# Mutating a minibinder against an HNH nuclease domain

The target is an HNH nuclease domain-containing protein from Bacillales, possibly one domain of a larger chain.

Target sequence: MHLKTIQIPNGDIYVNYKIYKCDRCGEEIEEAWPRTWIDEEDYCWNCSFIVGNIDGKEFLSCSGFGAANAQAAVRDGEIIVWTSKKPPWELTNSDLRKTKEYRQWRVNVFERDEYTCQHCHQVGGDLNAHHIKPFAEYEDLRYTVSNGLTLCTDCHKKVHSKKK

The starting minibinder has 70 residues: GKEMKVIIKYNDRWTVYMDVYRERPNSYRVIIYILKNGRLFDTFRYGDVPRKEVAILLELALEYIEEVEQ

Predicted structure:
């Protein structure tokens, strides 16, 4: 709803400037801010998306979240913005378990190697757990500690560059 | 309640979660979780955040990651 009109400076004069109130959530909406107006009701941009007046692509265009690969949806009255390929609610128990297995493998490799790069002997810093046999080709070795090697970022880059 | 959840996979090492709670008009509670390699690295909590500043807090979290990586 139109809540009030204020005067704001524009050079040497003052101009009228409308303030609306979101009919769903009560947020004040400045005249220059994006909103929707449907069936005599005003909706702030967030509420416009929640009630379905705009889609996720429209929502992201004016939301302040600038990630080019971002996606948005409304679930149970909550706005969810994400950048991963799968939406958070489509993650399976298998997806979650694979993430846990990889993370545990990575830690086990680091602990075996005492957090030391096995090529240059750097202790700590940005370390990577490198698959000796390629991850994609050797599924049975994927989370085996003997197939892991701790490398610092620089040594890890060198190993991947030599495979060309 | 909780109005918005933002999940940014910044790169292969860093993920940022931002939970946004509207407590009253133009007053938000924002919690940012920063994960490094799937583990909680840091947490930032903000109260009484104006609606316009919510997205700025996410930008600051991404800048924090860049500063930590230097």
């Amino acid at each position: 709803m139109h809540l009030k009109t204020i005067q704001i400076p524009n050079g040497d004069i003052y101009v009228n400037y409308k303030i609306y109130k979101c009919d769903r959530c009560g947020e004040e909406i400045e005249e220059a801010w994006p909103r929707t107006w449907i069936d005599e009701e005003d909706y702030c941009w967030n509420c416009s998306f929640i009630v379905g007046n705009i889609d996720g692509k429209e929502f992201l265009s004016c939301s302040g979240f600038g990630a080019a690969n971002a996606q948005a949806a409304v679930r149970d009255g909550e706005i969810i913005v994400w950048t991963s390929k799968k939406p958070p609610w489509e993650l399976t128990n298998s997806d979650l378990r694979k993430t846990k297995e990889y993370r545990q493998w990575r830690v086990n490799v680091f602990e075996r190697d005492e957090y030391t790069c096995q090529h240059c002997h750097q202790v700590g810093g940005d370390l990577n757990a490198h698959h000796i046999k390629p991850f994609a080709e050797y599924e049975d070795l994927r989370y085996t500690v003997s197939n892991g090697l701790t490398l610092c970022t620089d040594c890890h880059k060198k190993v991947h560059s030599k495979k060309k | 309640g909780k109005e918005m959840k933002v999940i940014i996979k910044y790169n292969d090492r860093w993920t940022v979660y931002m939970d946004v709670y509207r407590e009253r008009p133009n007053s938000y509670r924002v919690i940012i979780y920063i994960l490094k390699n799937g583990r909680l690295f840091d947490t930032f909590r903000y109260g009484d955040v104006p609606r316009k500043e919510v997205a700025i807090l996410l930008e600051l979290a991404l800048e924090y990651i860049e500063e930590v990586e230097q």

The site combines an exposed strand edge with a hydrophobic patch. The binder's first strand pairs through backbone hydrogen bonds with target I79, V81 and T83, while binder M4, V6, M18, A55 and L58 gather around target F65. Alongside, binder R22, P25, N26 and Y28 meet target C25, G26 and E27, and R51 on the binder's helix hydrogen-bonds to target N46.

All structures and outcomes here come from computation, with no assay behind them. Each design mutates the best sequence so far, called the reference, and is compared with it.

## Design 1: M4I+K52R

With M4I+K52R, predicted affinity rises. On the binder's first strand, isoleucine keeps the packing that methionine made against target F65 and I79, and its branched shape suits a strand. On the helix, K52 only grazed target W33, whereas arginine, with its flat guanidinium group, rests against it. The pose shifts, with binder V54 gaining contact with target F65 and L58 losing it. Either mutation could be responsible, and both enter the reference.

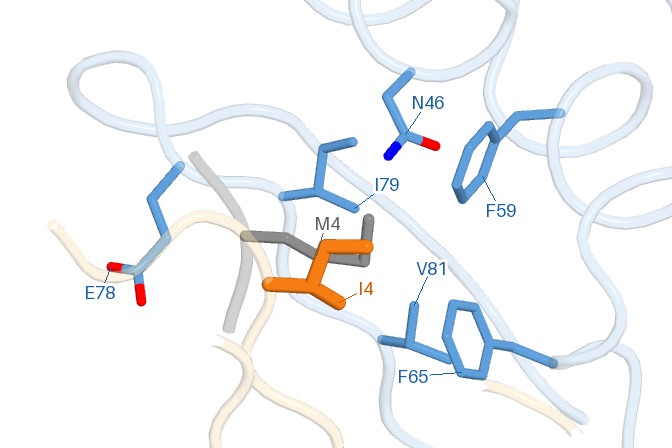
M4I, with the old side chain in gray, the new one in orange and target residues, including F65 and I79, in blue. These views use one predicted model apiece and draw its polar contacts as dashes; some don't hold up in repeat predictions, and the text doesn't count them.

## Design 2: R13W+R22S

R13W+R22S is strongly disfavored by the calculation, which finds no reliable binding position. R13, in a binder loop, had no lasting contact with the target. R22, on the second strand, packed against target C25, hydrogen-bonded to its backbone and formed a salt bridge with target E27. Serine is short and uncharged, making it the likelier culprit, though the tryptophan may also contribute.

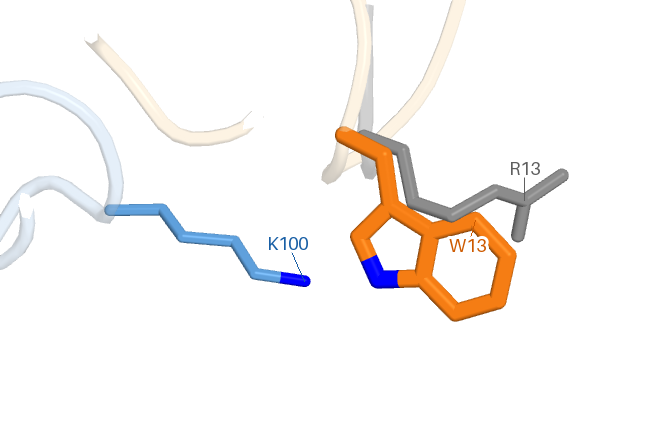
R13W near target K100, with the variant overlaid on the reference pose.

## Design 3: Y17R+Y28H

Predicted binding is sharply reduced by Y17R+Y28H, and the binder's placement becomes uncertain. Y17, on the second strand, only brushed target Y143, while Y28, on the third, hydrogen-bonded to target E27. The shorter histidine may not reach that partner, and replacing two aromatic strand residues could also unsettle the binder's sheet.

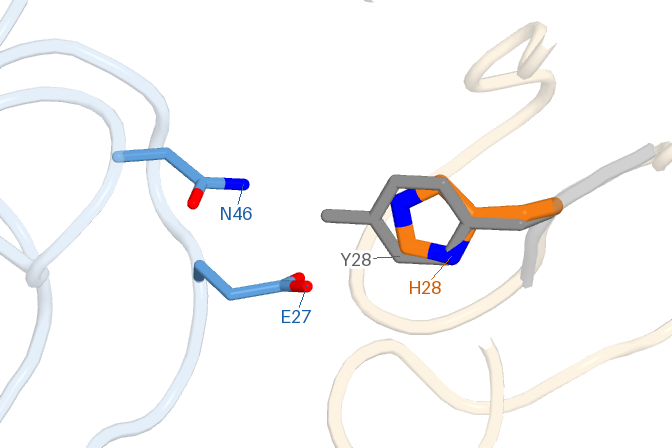
Y28H beside target E27 and N46, overlaid on the reference pose.

## Design 4: K5Y+R22M

The pair K5Y+R22M is expected to hurt, and it yields no dependable pose. Binder K5 paired its backbone with target I79 and V81 and made a salt bridge with target E139. Tyrosine could keep the pairing but lacks the charge. At binder position 22, methionine offers length without arginine's polar bonds to target C25 and E27. Both designs that replace R22 lose ground, although neither isolates it.

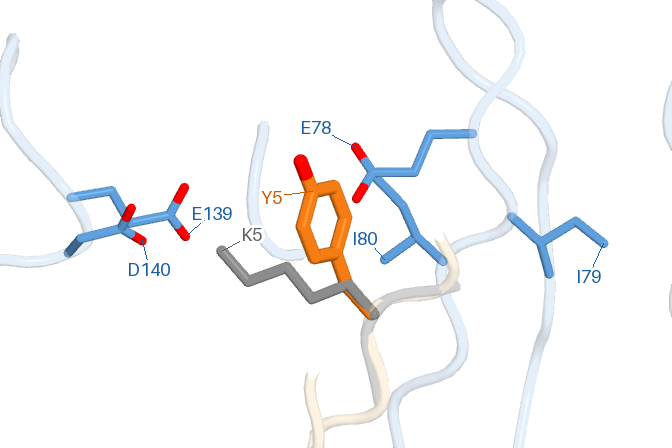
K5Y near target E78, I80 and E139, overlaid on the reference pose.

## Design 5: R51Y

R51Y brings a large rise in predicted affinity. The arginine on the binder's helix lay against target E27 and hydrogen-bonded to N46. Tyrosine keeps the E27 contact, adds packing against target W33 and C44, and hydrogen-bonds to the backbone of target W45. The pose shifts, bringing binder P25 against target G26. This spot appears to suit a rigid ring with a polar tip, which can cover nonpolar surface while satisfying a backbone group. R51Y is carried into the reference.

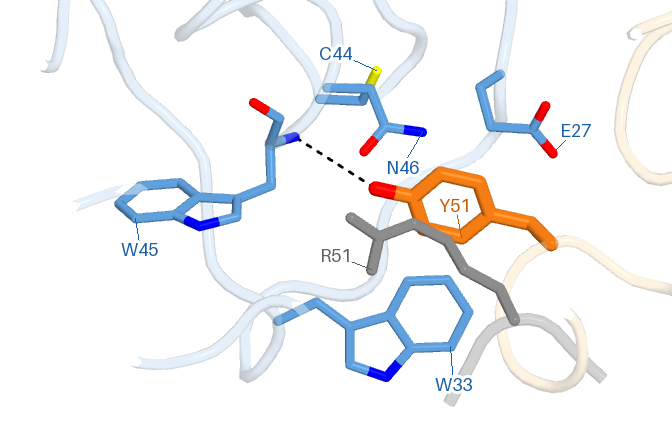
R51Y among target E27, W33, C44, W45 and N46.

## Design 6: K5R

K5R leaves predicted binding essentially unchanged. In this pose, lysine and arginine both engage target I79 and V81 through the binder's backbone, so a conservative side-chain swap has little to alter. The reference keeps K5.

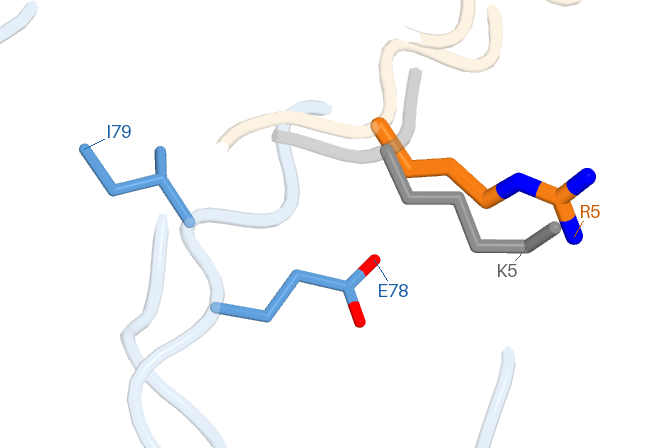
K5R beside target E78 and I79.

## Design 7: R52Q

The modelled interface deteriorates badly with R52Q. Binder R52 packed against target W33, but the shorter, neutral glutamine merely skims target G64. As the pose moves, binder Y51 loses its hydrogen bond to target W45, and binder P25 leaves target G26. Arginine's contact with the tryptophan may therefore help hold the helix where its neighbor can bond.

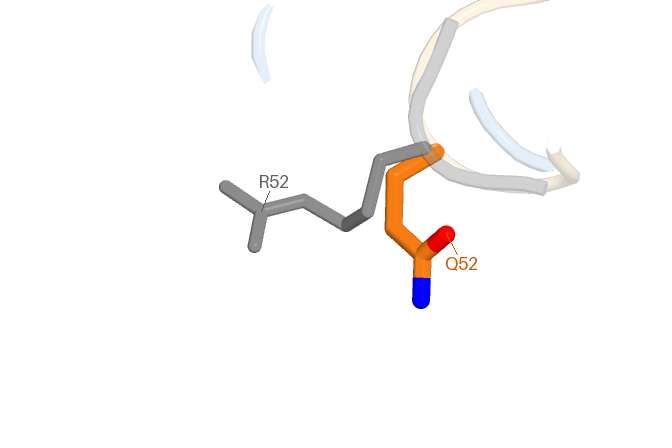
R52Q, with the old binder overlaid on the new pose and no target residue near enough to draw.

## Design 8: K5R+Y51K

Under K5R+Y51K, predicted affinity falls steeply. Binder R5 preserves the strand pairing, but K51 touches only target E27, giving up tyrosine's contacts with W33, C44 and W45. Binder Y28 gains packing on target E27, while P25 loses target G26. Since K5R alone was neutral, the loss points to Y51K. Even beside a glutamate, a flexible positive side chain seems a poor substitute for the ring.

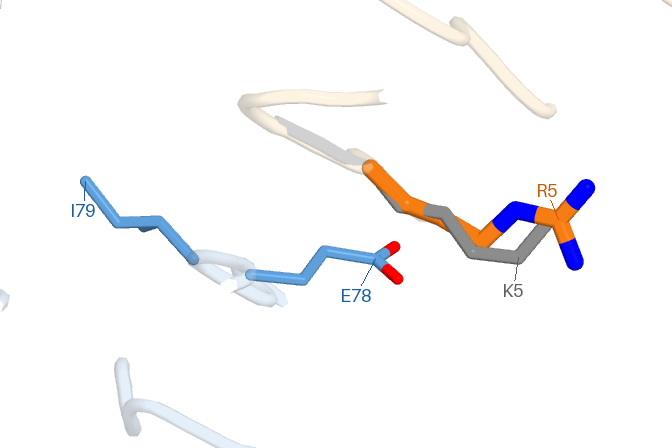
K5R next to target E78 and I79.

## Design 9: Y51F+L58P

Y51F+L58P is heavily disfavored, leaving the complex without a trustworthy pose. Phenylalanine keeps the ring at binder position 51 but lacks the hydroxyl that presumably bonds to target W45. Binder L58, which packs against target F65 again in the current reference, becomes a proline that is liable to break the helix. Because the two come together, the hydroxyl's own value remains unknown.

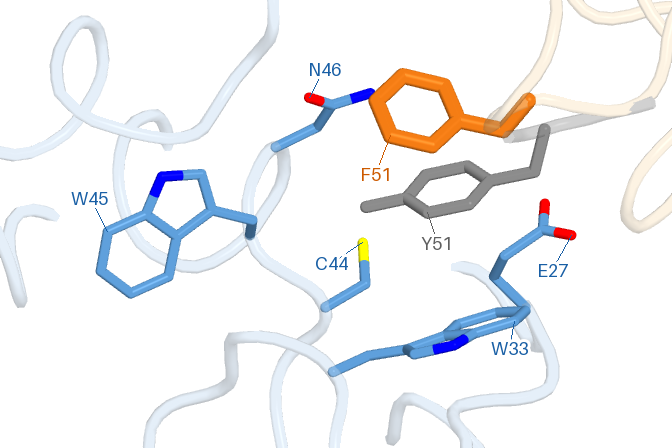
Y51F among target W33, C44 and W45, overlaid on the reference pose.

## Design 10: P25I

P25I greatly reduces predicted binding, and no convincing placement emerges. The proline sits in a binder loop and rests against target G26. Its ring restricts the backbone, so it may shape the turn that presents binder R22 and N26 to the target. Isoleucine is hydrophobic too, but cannot impose the same geometry.

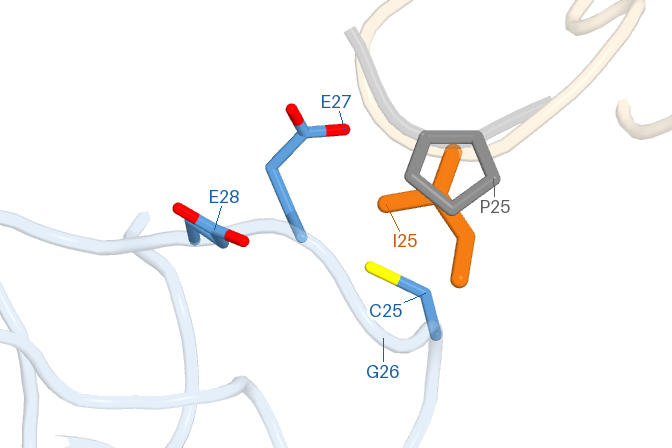
P25I facing target C25, G26 and E27, overlaid on the reference pose.

## Design 11: I7T

I7T is expected to hurt severely, with the binding position left unresolved. Binder I7 paired its backbone with target V81 and T83 and packed its side chain against target P88. Threonine is also branched and comfortable in a strand, but it is smaller and more polar. That suggests hydrophobic cover of P88 matters in addition to the pairing.

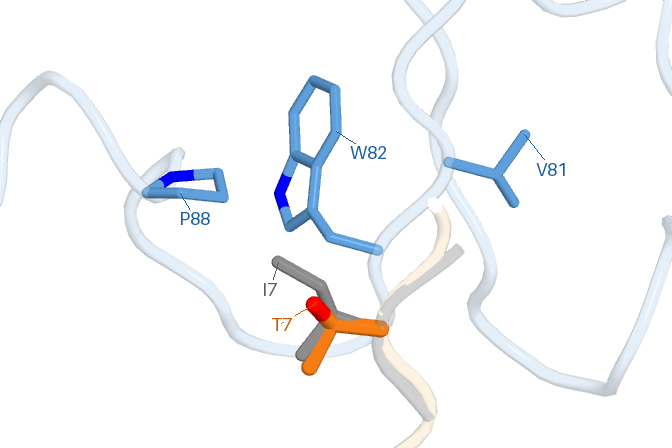
I7T near target V81, W82 and P88, overlaid on the reference pose.

## Design 12: R52M+V54M

With R52M+V54M on the binder's helix, the modelled interface deteriorates. M52 still packs against target W33, and M54 lightly touches target N46 and F65, where valine only brushed F65. The pose shifts, so that binder Y51 gains contact with target N46 and binder P25 loses target G26. Contact with W33 alone may not replace arginine's charge and shape, but the larger residue at 54 could equally be the cause.

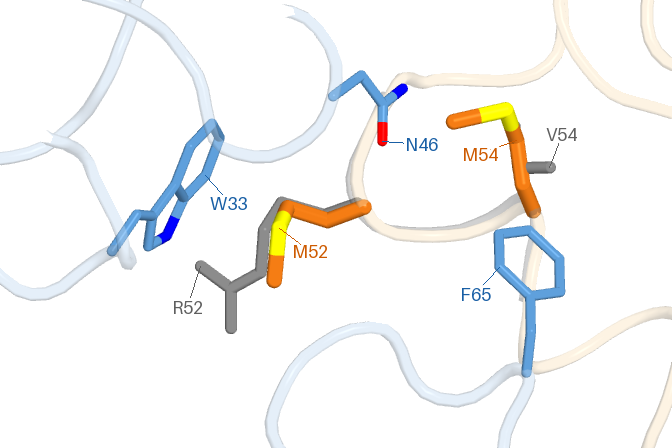
R52M+V54M near target W33, N46 and F65, with the old binder overlaid on the new pose.

## Design 13: K9D

Predicted binding is improved by K9D. Both residues, on the binder's first strand, make the same backbone hydrogen bond to target T83, so the contacts do not explain the gain. One possibility is that a negative charge sits more comfortably near target K100, although no salt bridge is seen. D9 joins the reference.

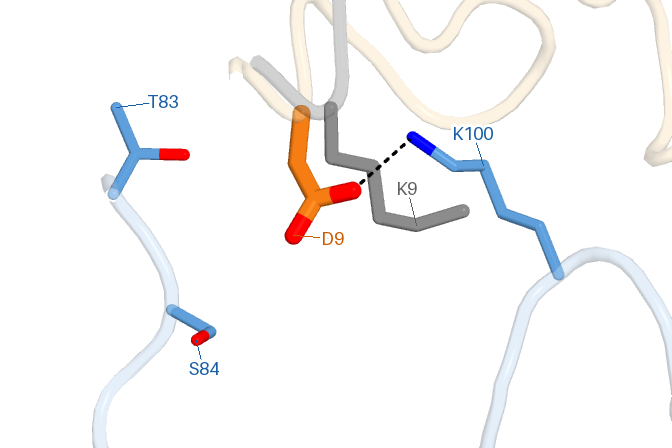
K9D near target T83, S84 and K100.

## Design 14: Y28L

Y28L sends predicted affinity far down, and the binder can no longer be placed with confidence. Leucine cannot make the hydrogen bond that binder Y28 made to target E27. Together with the earlier design containing histidine here, this suggests a need for tyrosine's reach and hydroxyl, or for its support of the binder's sheet.

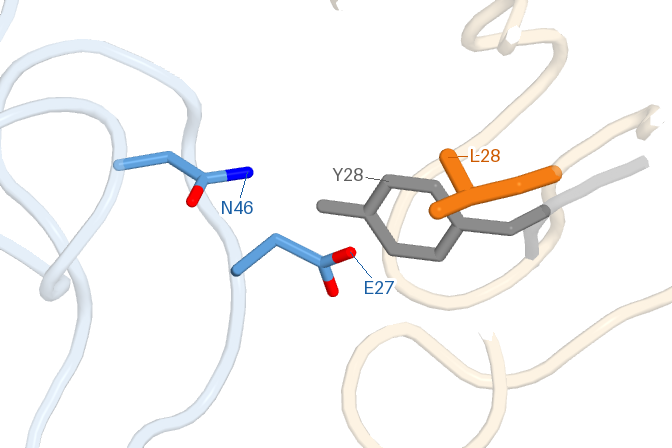
Y28L beside target E27 and N46.

## Design 15: I4L+A55M

The calculation strongly disfavors I4L+A55M. Binder L4 keeps target I79 but loses F65, and binder M55 keeps F65 but loses G64. In the shifted pose, binder M18 also leaves target F65, and binder Y51 loses target C44 and its bond to W45. Binder N37 gains a hydrogen bond to target R106, while binder E69 comes close to the like-charged target D126. A bulky methionine may pry the helix away where alanine fitted closely, though the leucine could share the blame.

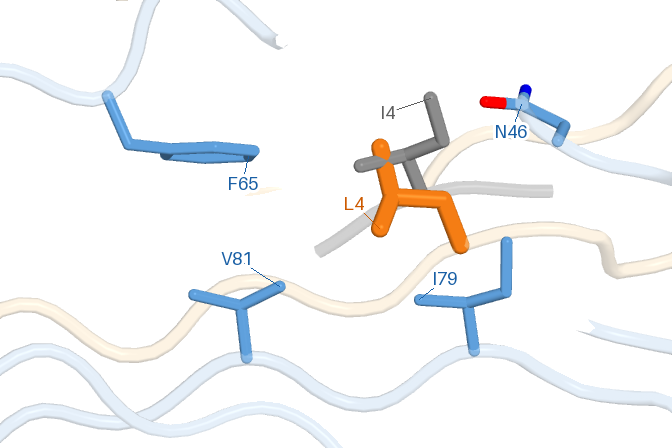
I4L among target F65, I79 and V81.

## Design 16: L58G

Predicted binding drops markedly with L58G, which gives no well-defined pose. Glycine removes the side chain that packed against target F65 and makes the binder's helix more flexible. As with the earlier proline, lost packing and a weakened helix are both plausible explanations.

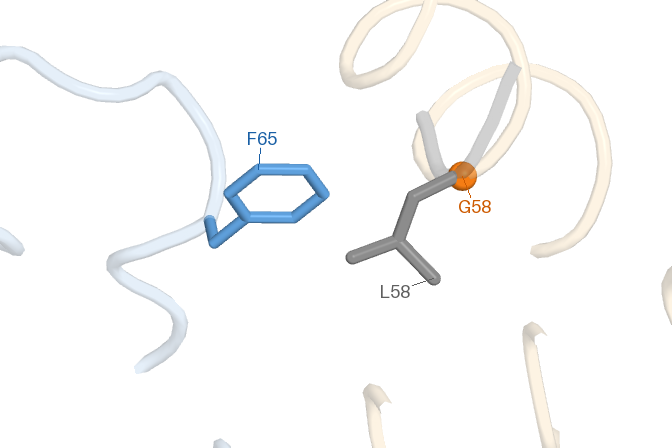
L58G near target F65, overlaid on the reference pose.

## Design 17: K5L

K5L makes no appreciable difference to predicted affinity. The pose shifts, but leucine keeps the binder's backbone bonds to target I79 and V81. With arginine and leucine both tolerated, this position appears to work mainly through its backbone. The reference retains lysine.

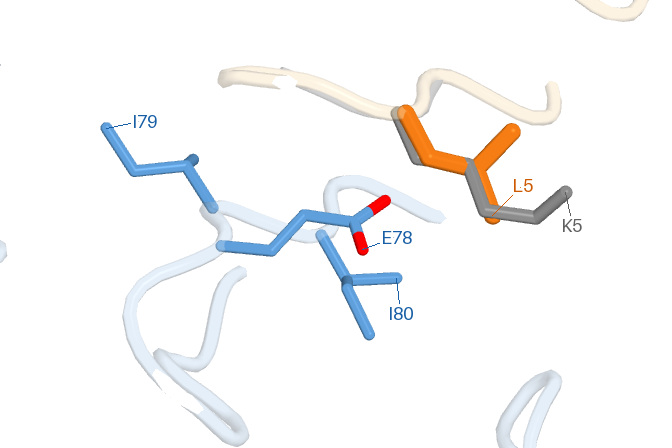
K5L beside target E78, I79 and I80, with the old binder overlaid on the new pose.

## The resulting complex

The best sequence is design 13, which carries M4I+K9D+R51Y+K52R. Its interface is confidently modelled, and its predicted binding is much better than that of the starting design.

Final sequence: GKEIKVIIDYNDRWTVYMDVYRERPNSYRVIIYILKNGRLFDTFRYGDVPYREVAILLELALEYIEEVEQ

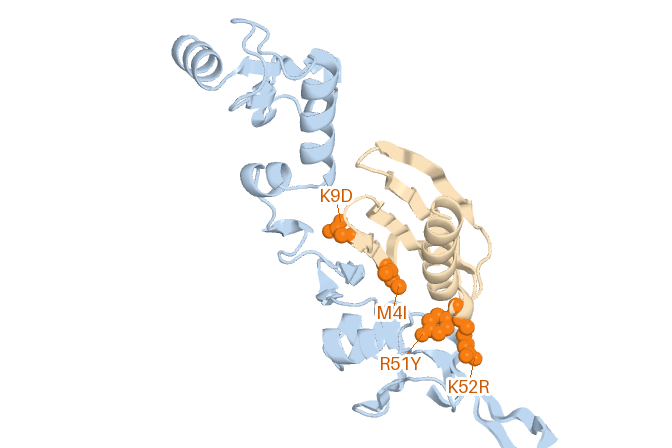
The whole final complex, with the target in pale blue, the binder in pale orange and the mutated side chains as orange spheres.

## What this target wants from a binder

The predictions favor a binder strand paired along target I79, V81 and T83, with hydrophobic I7 covering target P88. Binder position 5 tolerates different side chains, and position 9 does better with aspartate than lysine. Around target F65, the favored arrangement is a close-fitting nonpolar cluster of binder I4, V6, M18, A55 and L58.

On the binder's helix, the calculations prefer tyrosine at 51, reaching target W33, C44 and the W45 backbone, with arginine at 52 lying against W33. Facing target C25, G26 and E27, they favor keeping binder R22, P25 and Y28, which offer a charge, a rigid turn and a hydrogen bond.

The predictions argue against threonine at binder position 7, isoleucine at 25, leucine at 28, lysine at 51, glutamine at 52 and glycine at 58. Replacing R22, enlarging residue 54 or 55, and putting proline in the helix also look risky, though these appear only in paired mutations.